The target was a proteinase inhibitor I42 chagasin domain-containing protein from Streptomycetaceae.

Target sequence: MTDDDGARRVDIVHRPGDPPSEALRVRVGDEIAVTLHGSPAYGWTPVEVTEGPLAVVEAHATEGTVHATFRATAAGVAGLRSTSSFRGDRFGPRTRLWRLQVHVDQS

Starting minibinder, 72 residues: SLEDADFSIPEYIRAIRLLLRYALRKSPGDKMAKRYKRRYRVIAREGRKNPAYKEDLKQLFQNVIRHIRRKQ

In silico complex, binder last:
Amino acid sequence: MTDDDGARRVDIVHRPGDPPSEALRVRVGDEIAVTLHGSPAYGWTPVEVTEGPLAVVEAHATEGTVHATFRATAAGVAGLRSTSSFRGDRFGPRTRLWRLQVHVDQS
Amino acid sequence: SLEDADFSIPEYIRAIRLLLRYALRKSPGDKMAKRYKRRYRVIAREGRKNPAYKEDLKQLFQNVIRHIRRKQ
């Protein structure tokens, strides 16, 4: 019995200074592990699924760095986003938007 | 573009200071510029001591320029 042996994990790591928008192509059943590294003055909000067939597997945050893992559950186009905020002033002016567009193909 | 400049830490500090002075002279009640000035005071103080703040200074510089352009 070899179910799930073909599922893949894609790691997306974003560091201060990296481009704010990315795109990714995966298959149904794949996992997408996102790490958004905070900077000394700015931290990320939790990664949100804006649209499409992604289910949250796990998520956590430590000192402005956020980690989240998603599973692609069906074919389609999905979106992920987070925003960067000045530490201790999350209601102030936005600093940056991070986005990932995910194209999910049939298995 | 202007936002893609790669200044040194002292250059970012000076540029942001001058831009915020300009913005608040033109519009003393500019709440957004006042918030950026408060962020500037923290980030500039720390950035003089710790080069890890360079990207934070660059981000602040970009934010202030975009704010000033939006008001003109």

Every structure and binding effect described here was computed rather than measured.

The first mutant combined Arg39Val and Asn63Glu. Binder Arg39, in helix 2, lay against target Phe86 and Pro93, formed a salt bridge with Asp89 and hydrogen-bonded to the Pro93 backbone; binder Asn63, in helix 3, grazed target Arg94 and Thr95. The changes seemed to do little to predicted binding, so the starting design remained the template, the best design so far. Val39 kept the nonpolar contacts but lost the polar ones, while Glu63 met target Thr95. New contacts from binder Gln59 to target Tyr42 and Thr95 may have offset the loss.

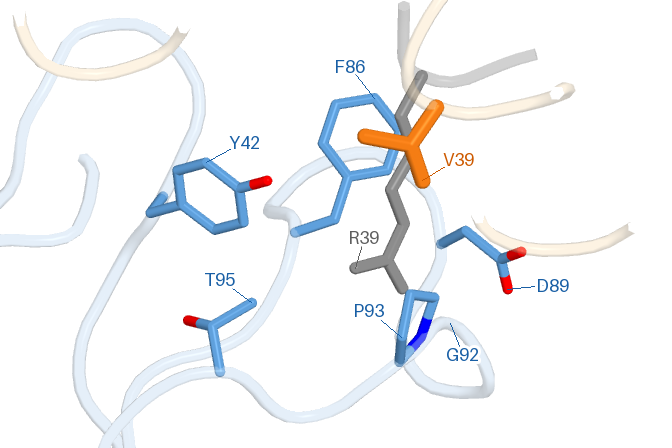
Arg39Val with target Phe86, Asp89 and Pro93, showing the old side chain in gray, the new one in orange and target residues in blue. Only one of the repeated predictions is pictured each time, with dashes for its possible hydrogen bonds; the text goes by what most predictions agree on, which may be fewer bonds.

Glu55Trp replaced a helix 3 residue resting on target Pro16, and Asn63Gln lengthened the amide near target Arg94 and Thr95. Following these changes, the binder was predicted to bind more weakly. It could not be placed reliably on the target, so no contacts were available to explain the decline.

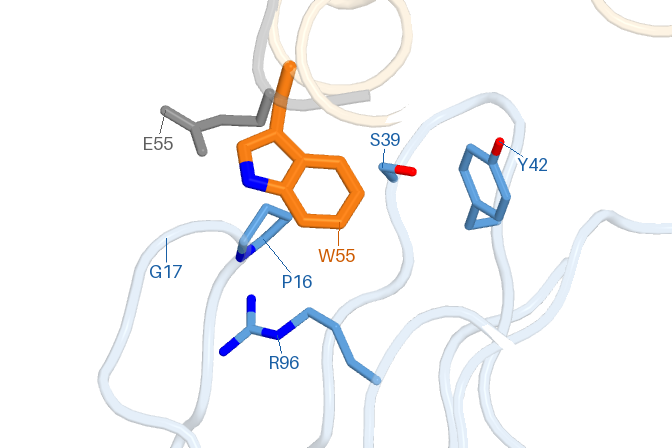
Glu55Trp with target Pro16, Gly17, Ser39 and Tyr42.

Ala52Gln and Asn63His enlarged two marginal residues, a loop alanine that skimmed target Pro40 and the asparagine beside target Arg94 and Thr95. Set against the template, this mutant was a far weaker binder in the prediction. Its position on the target was uncertain; the larger side chains may have fitted poorly, but neither could be singled out.

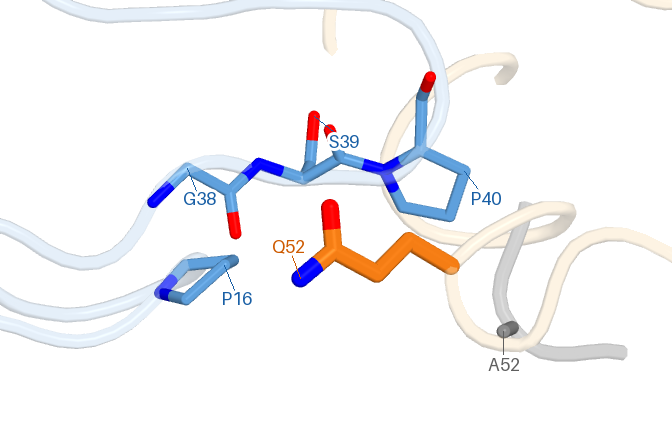
Ala52Gln, laid onto the template's pose, with target Pro16, Ser39 and Pro40.

Gln59Arg and Asn63Asp altered successive turns of helix 3. Binder Gln59 had touched target Thr95 and hydrogen-bonded to Arg96, whereas binder Asn63 hardly reached the target. With these changes, the binder was expected to bind more strongly, and the mutant became the template. Arg59 lay against target Tyr42, Ser84 and Arg96 and hydrogen-bonded to both the side chain and backbone of Ser84. Asp63 contacted target Arg94 and formed a salt bridge with Arg96. The pair may have cooperated, the long arginine reaching new hydrogen-bond acceptors while the aspartate eased its approach to the positively charged target Arg96.

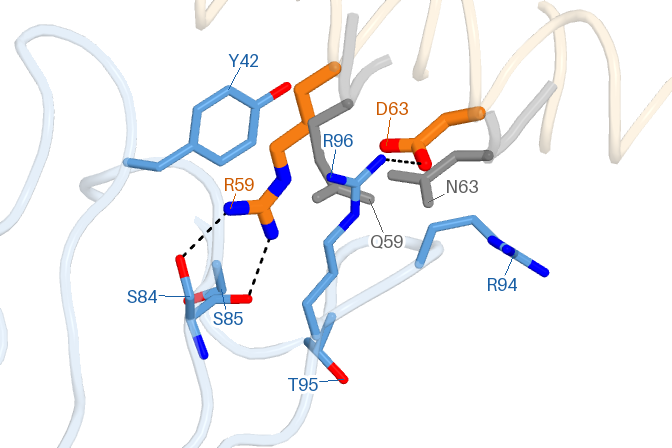
Gln59Arg and Asn63Asp with target Tyr42, Ser84, Arg94 and Arg96.

Arg59Val and Asp63Ala put small nonpolar side chains in place of those bonded to target Ser84 and Arg96, respectively. The changes seemed to hurt predicted binding severely. No dependable arrangement of the complex emerged, plausibly because neither side chain could supply a hydrogen bond or salt bridge.

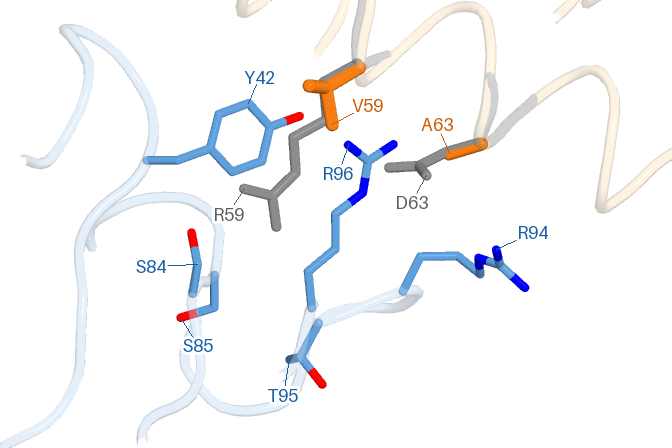
Arg59Val and Asp63Ala, laid onto the template's pose, with target Tyr42, Ser84 and Arg96.

Arg59Glu reversed the charge facing target Ser84 and Arg96, and Asp63Glu lengthened the acid paired with target Arg96. After these changes, modelled binding was far weaker. Glu59 touched target Tyr42 and Thr95 and gained a salt bridge with Arg96, but made no bond to Ser84. Glu63 left target Arg96 for Thr95. Matching the target's positive charge was apparently not enough without suitable reach and hydrogen-bond donors.

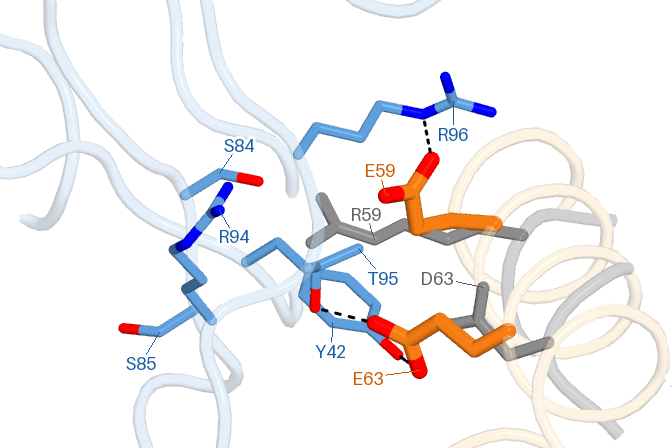
Arg59Glu and Asp63Glu with target Ser84, Thr95 and Arg96.

Tyr53Leu was next paired with Asp63Glu. Binder Tyr53, in helix 3, had covered target Pro40 and Ala41, and binder Asp63 had engaged target Arg94 and Arg96. Compared with the template, this mutant was computed to be a much weaker binder. Leu53 retained only target Pro40, and binder Ile43 lost target Tyr42. Glu63 hydrogen-bonded to target Tyr42 and touched Thr95 but again made no salt bridge. Its extra methylene may have misplaced the carboxylate, although loss of the aromatic ring at position 53 could also have contributed.

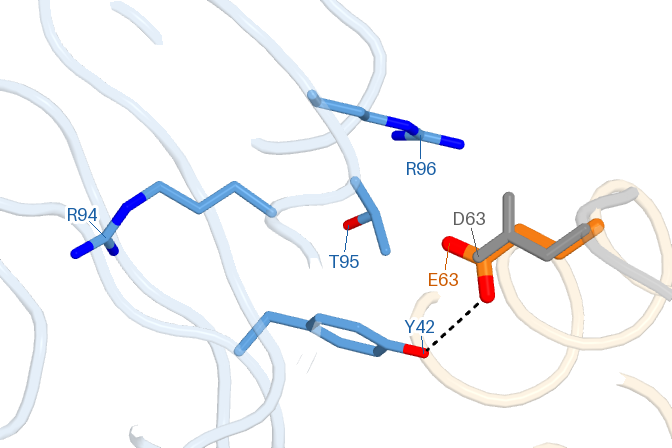
Asp63Glu with target Tyr42, Arg94, Thr95 and Arg96.

Met32Leu changed a helix 2 residue resting on target Pro93, and Arg66Glu reversed a helix 3 charge close to target Arg94 and Arg96. So edited, the binder was predicted to bind more strongly, and both changes entered the template. Leu32 kept the proline contact, Glu66 only brushed target Arg94, and binder Arg59 gained a hydrogen bond to the target Arg94 backbone, although binder Ile43 lost target Tyr42. Relief of charge repulsion was a likely reason, but the two changes were not tested separately.

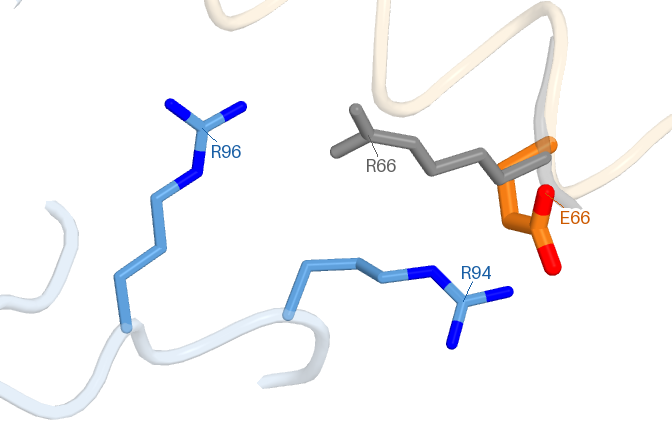
Arg66Glu with target Arg94 and Arg96.

Leu32Asn and Glu55Asn introduced amides where the binder touched target Pro93 and Pro16, respectively. The changes appeared to leave predicted binding about the same and were not kept. Asn32 still met target Pro93, while Asn55 scarcely reached Pro16. Binder Ile43 regained target Tyr42, and binder Arg59 lost its bond to the target Arg94 backbone. Neither edited position seemed to depend strictly on its previous side chain.

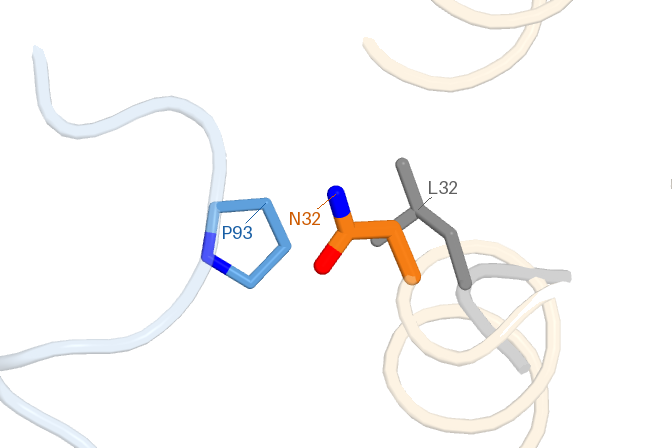
Leu32Asn with target Pro93.

Arg59Gln was combined with His67Asp. Binder Arg59 had contacted target Tyr42 and Arg96 and hydrogen-bonded to Ser84 and Arg94; binder His67, further along helix 3, had grazed target Arg94. Following these changes, the binder was modelled as binding far more weakly. Gln59 stayed against target Tyr42 and Arg96 without the hydrogen bonds, and Asp67 found no stable partner. The shorter, neutral glutamine probably could not reach target Ser84.

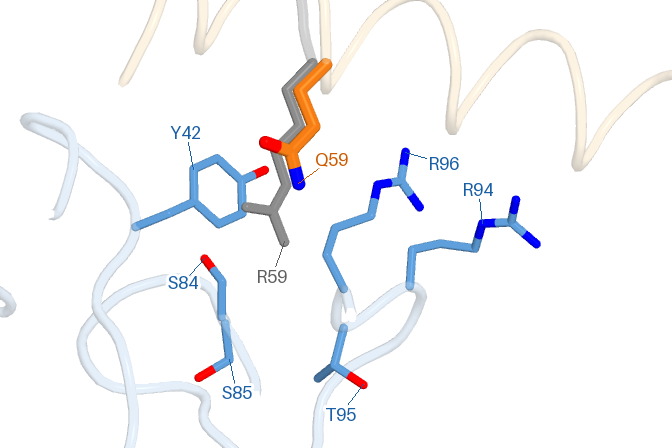
Arg59Gln with target Tyr42, Ser84, Arg94 and Arg96.

Another mutant joined Leu32Gln, at the contact with target Pro93, to Arg59Gln, at the contact with target Tyr42 and Ser84. Relative to the template, it was a far weaker predicted binder. Gln32 remained on the proline, but Gln59 touched only target Thr95 and Arg96, and binder Tyr36 and Asp63 both lost target Arg94. Contacts regained by binder Ile43 and Tyr53 apparently did not make up for these losses.

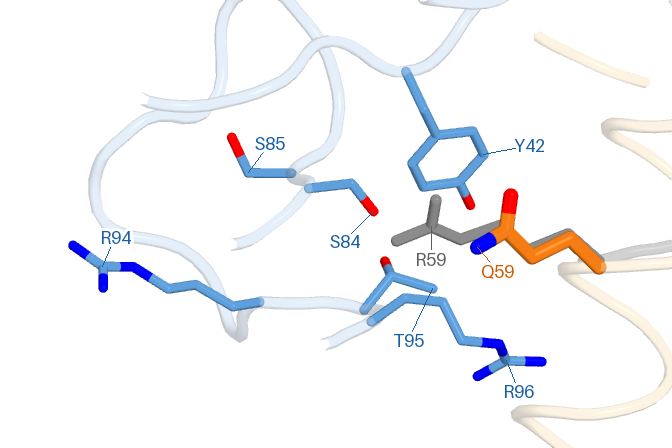
Arg59Gln with target Ser84, Arg94, Thr95 and Arg96.

Arg59Pro and Gln62Glu replaced the arginine bonded to target Ser84 and Arg94 and a helix 3 glutamine hydrogen-bonded to target Arg96. With these substitutions, the binder was expected to bind much less strongly. Pro59 touched only target Arg94, Glu62 made slight contact with the same residue, and the salt bridge from binder Asp63 to target Arg96 disappeared. Proline, which lacks a backbone amide hydrogen, may also have disturbed the helix.

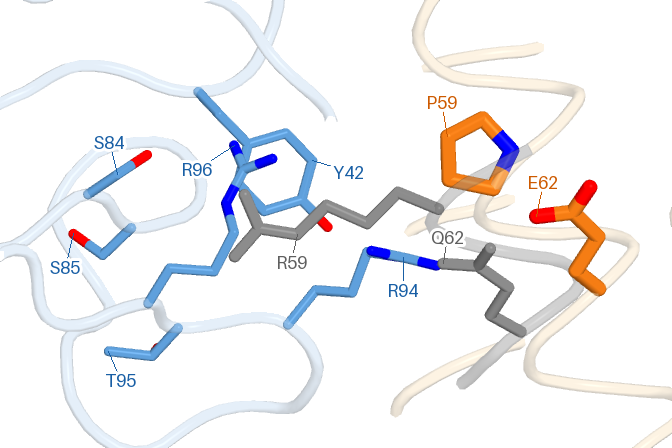
Arg59Pro and Gln62Glu with target Ser84, Arg94 and Arg96.

Arg39Tyr and Arg59Gln replaced an arginine in each contacting helix, the first facing target Phe86, Asp89 and Pro93 and the second bonded to target Ser84 and Arg94. The changes seemed to make little difference to predicted binding, and the template was retained. Tyr39 lay against target Phe86 and Pro93 and hydrogen-bonded to Asp89. Gln59 lost target Ser84 but touched Tyr42 and bonded to Thr95 and, through its own backbone, to Arg96. These bonds or the new aromatic ring may have compensated, suggesting that the need for Arg59 depended on its surroundings.

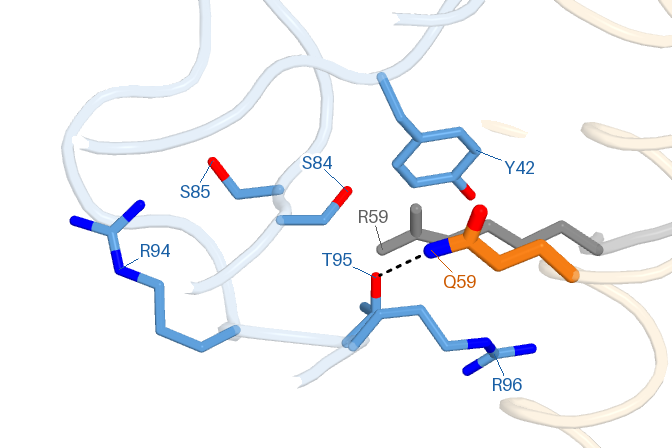
Arg59Gln with target Tyr42, Thr95 and Arg96.

Arg35Leu was paired with Arg70Lys. Binder Arg35, in helix 2, had touched target Pro93 and formed a salt bridge with Asp89; binder Arg70, in helix 3, lay near the like charge of target Arg94. Following these changes, predicted binding was stronger, and the mutant became the template. Leu35 kept the proline contact without the salt bridge, and Lys70 remained near target Arg94. Binder Glu46 and Asn50 took over target Pro40 from binder Tyr53, while binder Asp56 lost target Ala41. Leucine may have suited the nonpolar proline ring, but the contacts did not clearly explain the gain.

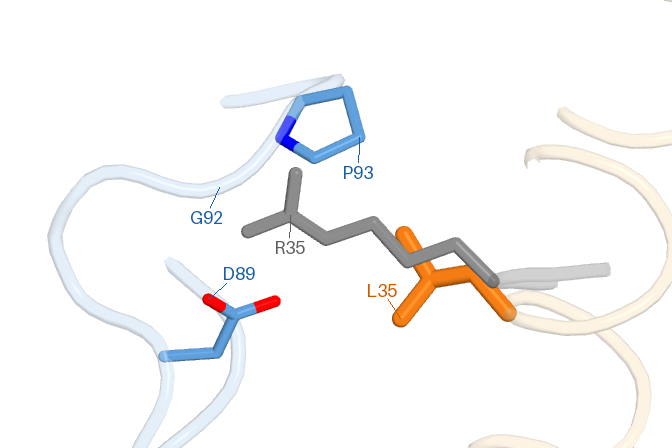
Arg35Leu with target Asp89, Gly92 and Pro93.

Leu32Ile and Arg59Gln altered the residue on target Pro93 and the one hydrogen-bonded to target Ser84 and Arg94. Set against the template, this mutant was computed to be a far weaker binder. Ile32 nearly lost the proline, Gln59 retained only target Tyr42, and binder Tyr36, Ile43 and Glu46 lost target Arg94, Ala41 and Pro40, respectively. Glutamine formed no replacement hydrogen bonds here, which probably contributed to the decline.

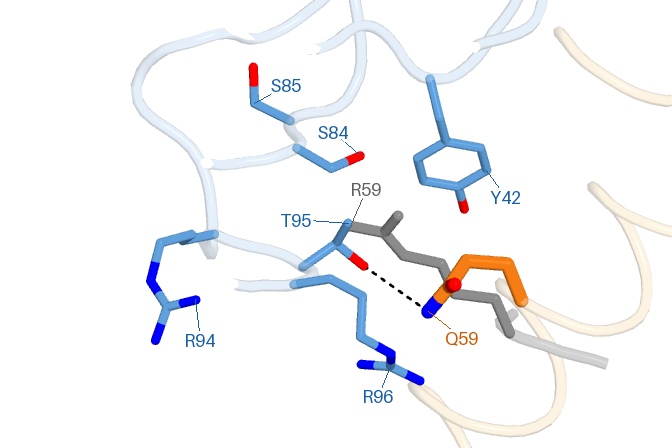
Arg59Gln with target Tyr42, Ser84 and Arg94.

Glu46Met changed a helix 2 residue lying against target Pro40, and Arg59Ser shortened the side chain reaching target Ser84 and Arg94. Edited in this way, the binder was predicted to bind far less strongly. Met46 covered target Pro40 and Ala41, but Ser59 touched only target Tyr42, and binder Ile43 lost target Ala41. Serine was presumably too short to reproduce the arginine's bonds, and the added nonpolar contact did not appear to compensate.

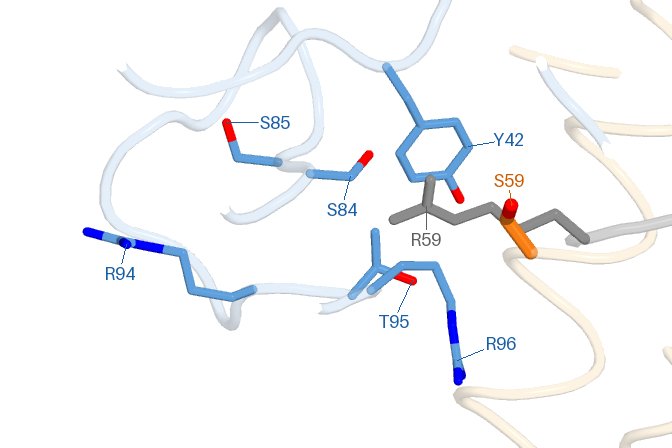
Arg59Ser with target Tyr42, Ser84, Arg94 and Arg96.

Arg59Tyr and Gln62Tyr placed aromatic rings where the binder had hydrogen-bonded to target Ser84, Arg94 and Arg96. The changes seemed to hurt modelled binding greatly. The binder shifted on the target: Tyr59 contacted target Pro16, Tyr42 and Arg96 and bonded to the His37 backbone, while Tyr62 only skimmed target Gly17 and Arg96. Binder Leu32, Tyr36 and Asn50 lost target Pro93, Arg94 and Pro40, respectively, suggesting that the bulky rings did not fit the earlier arrangement.

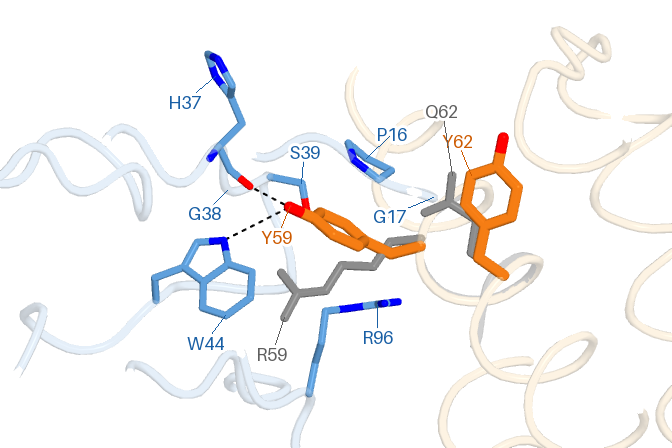
Arg59Tyr and Gln62Tyr, with the template laid onto the new pose, beside target Pro16, Gly17, His37 and Arg96.

The best design carried Met32Leu, Arg35Leu, Gln59Arg, Asn63Asp, Arg66Glu and Arg70Lys. It was predicted to bind far better than the starting design, and its interface was modelled with confidence.

Final sequence: SLEDADFSIPEYIRAIRLLLRYALRKSPGDKLAKLYKRRYRVIAREGRKNPAYKEDLKRLFQDVIEHIRKKQ

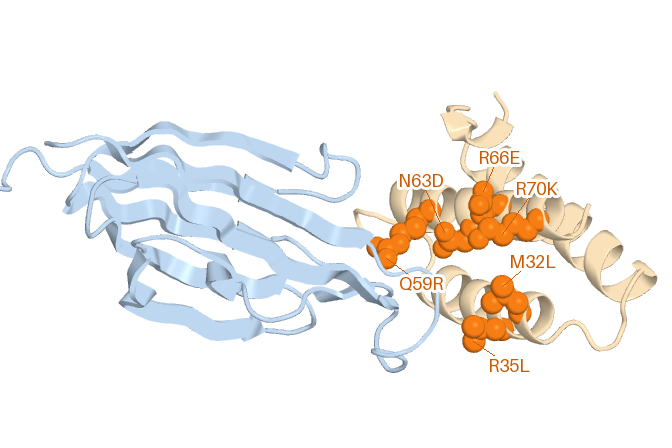
The final complex, with the target in pale blue, the binder in pale orange and side chains that differ from the start as orange spheres.

The predictions favored a closely fitted polar group on binder helix 3. Arginine at position 59 lay against target Tyr42 and donated hydrogen bonds to Ser84 and the Arg94 backbone, while aspartate at 63 formed salt bridges with target Arg94 and Arg96. Binder Asp56 and Gln62 added hydrogen bonds to target Ser39 and Arg96, respectively, and glutamate at 66 avoided a likely repulsion.

On helix 2, the favored design set Leu32 and Leu35 against target Pro93 and Val42 and Ile43 against target Phe86. Binder Arg39 joined target Phe86 and Asp89, although mutants with valine or tyrosine there, or asparagine at 32, roughly matched their templates in predicted binding.

The predictions disfavored lengthening or removing the acid of binder Asp63, and replacing binder Arg59 with small, acidic or aromatic residues or proline. Reverting it to glutamine was tolerated only alongside Arg39Tyr. Because every mutant carried two changes, these preferences for individual positions remained inferences.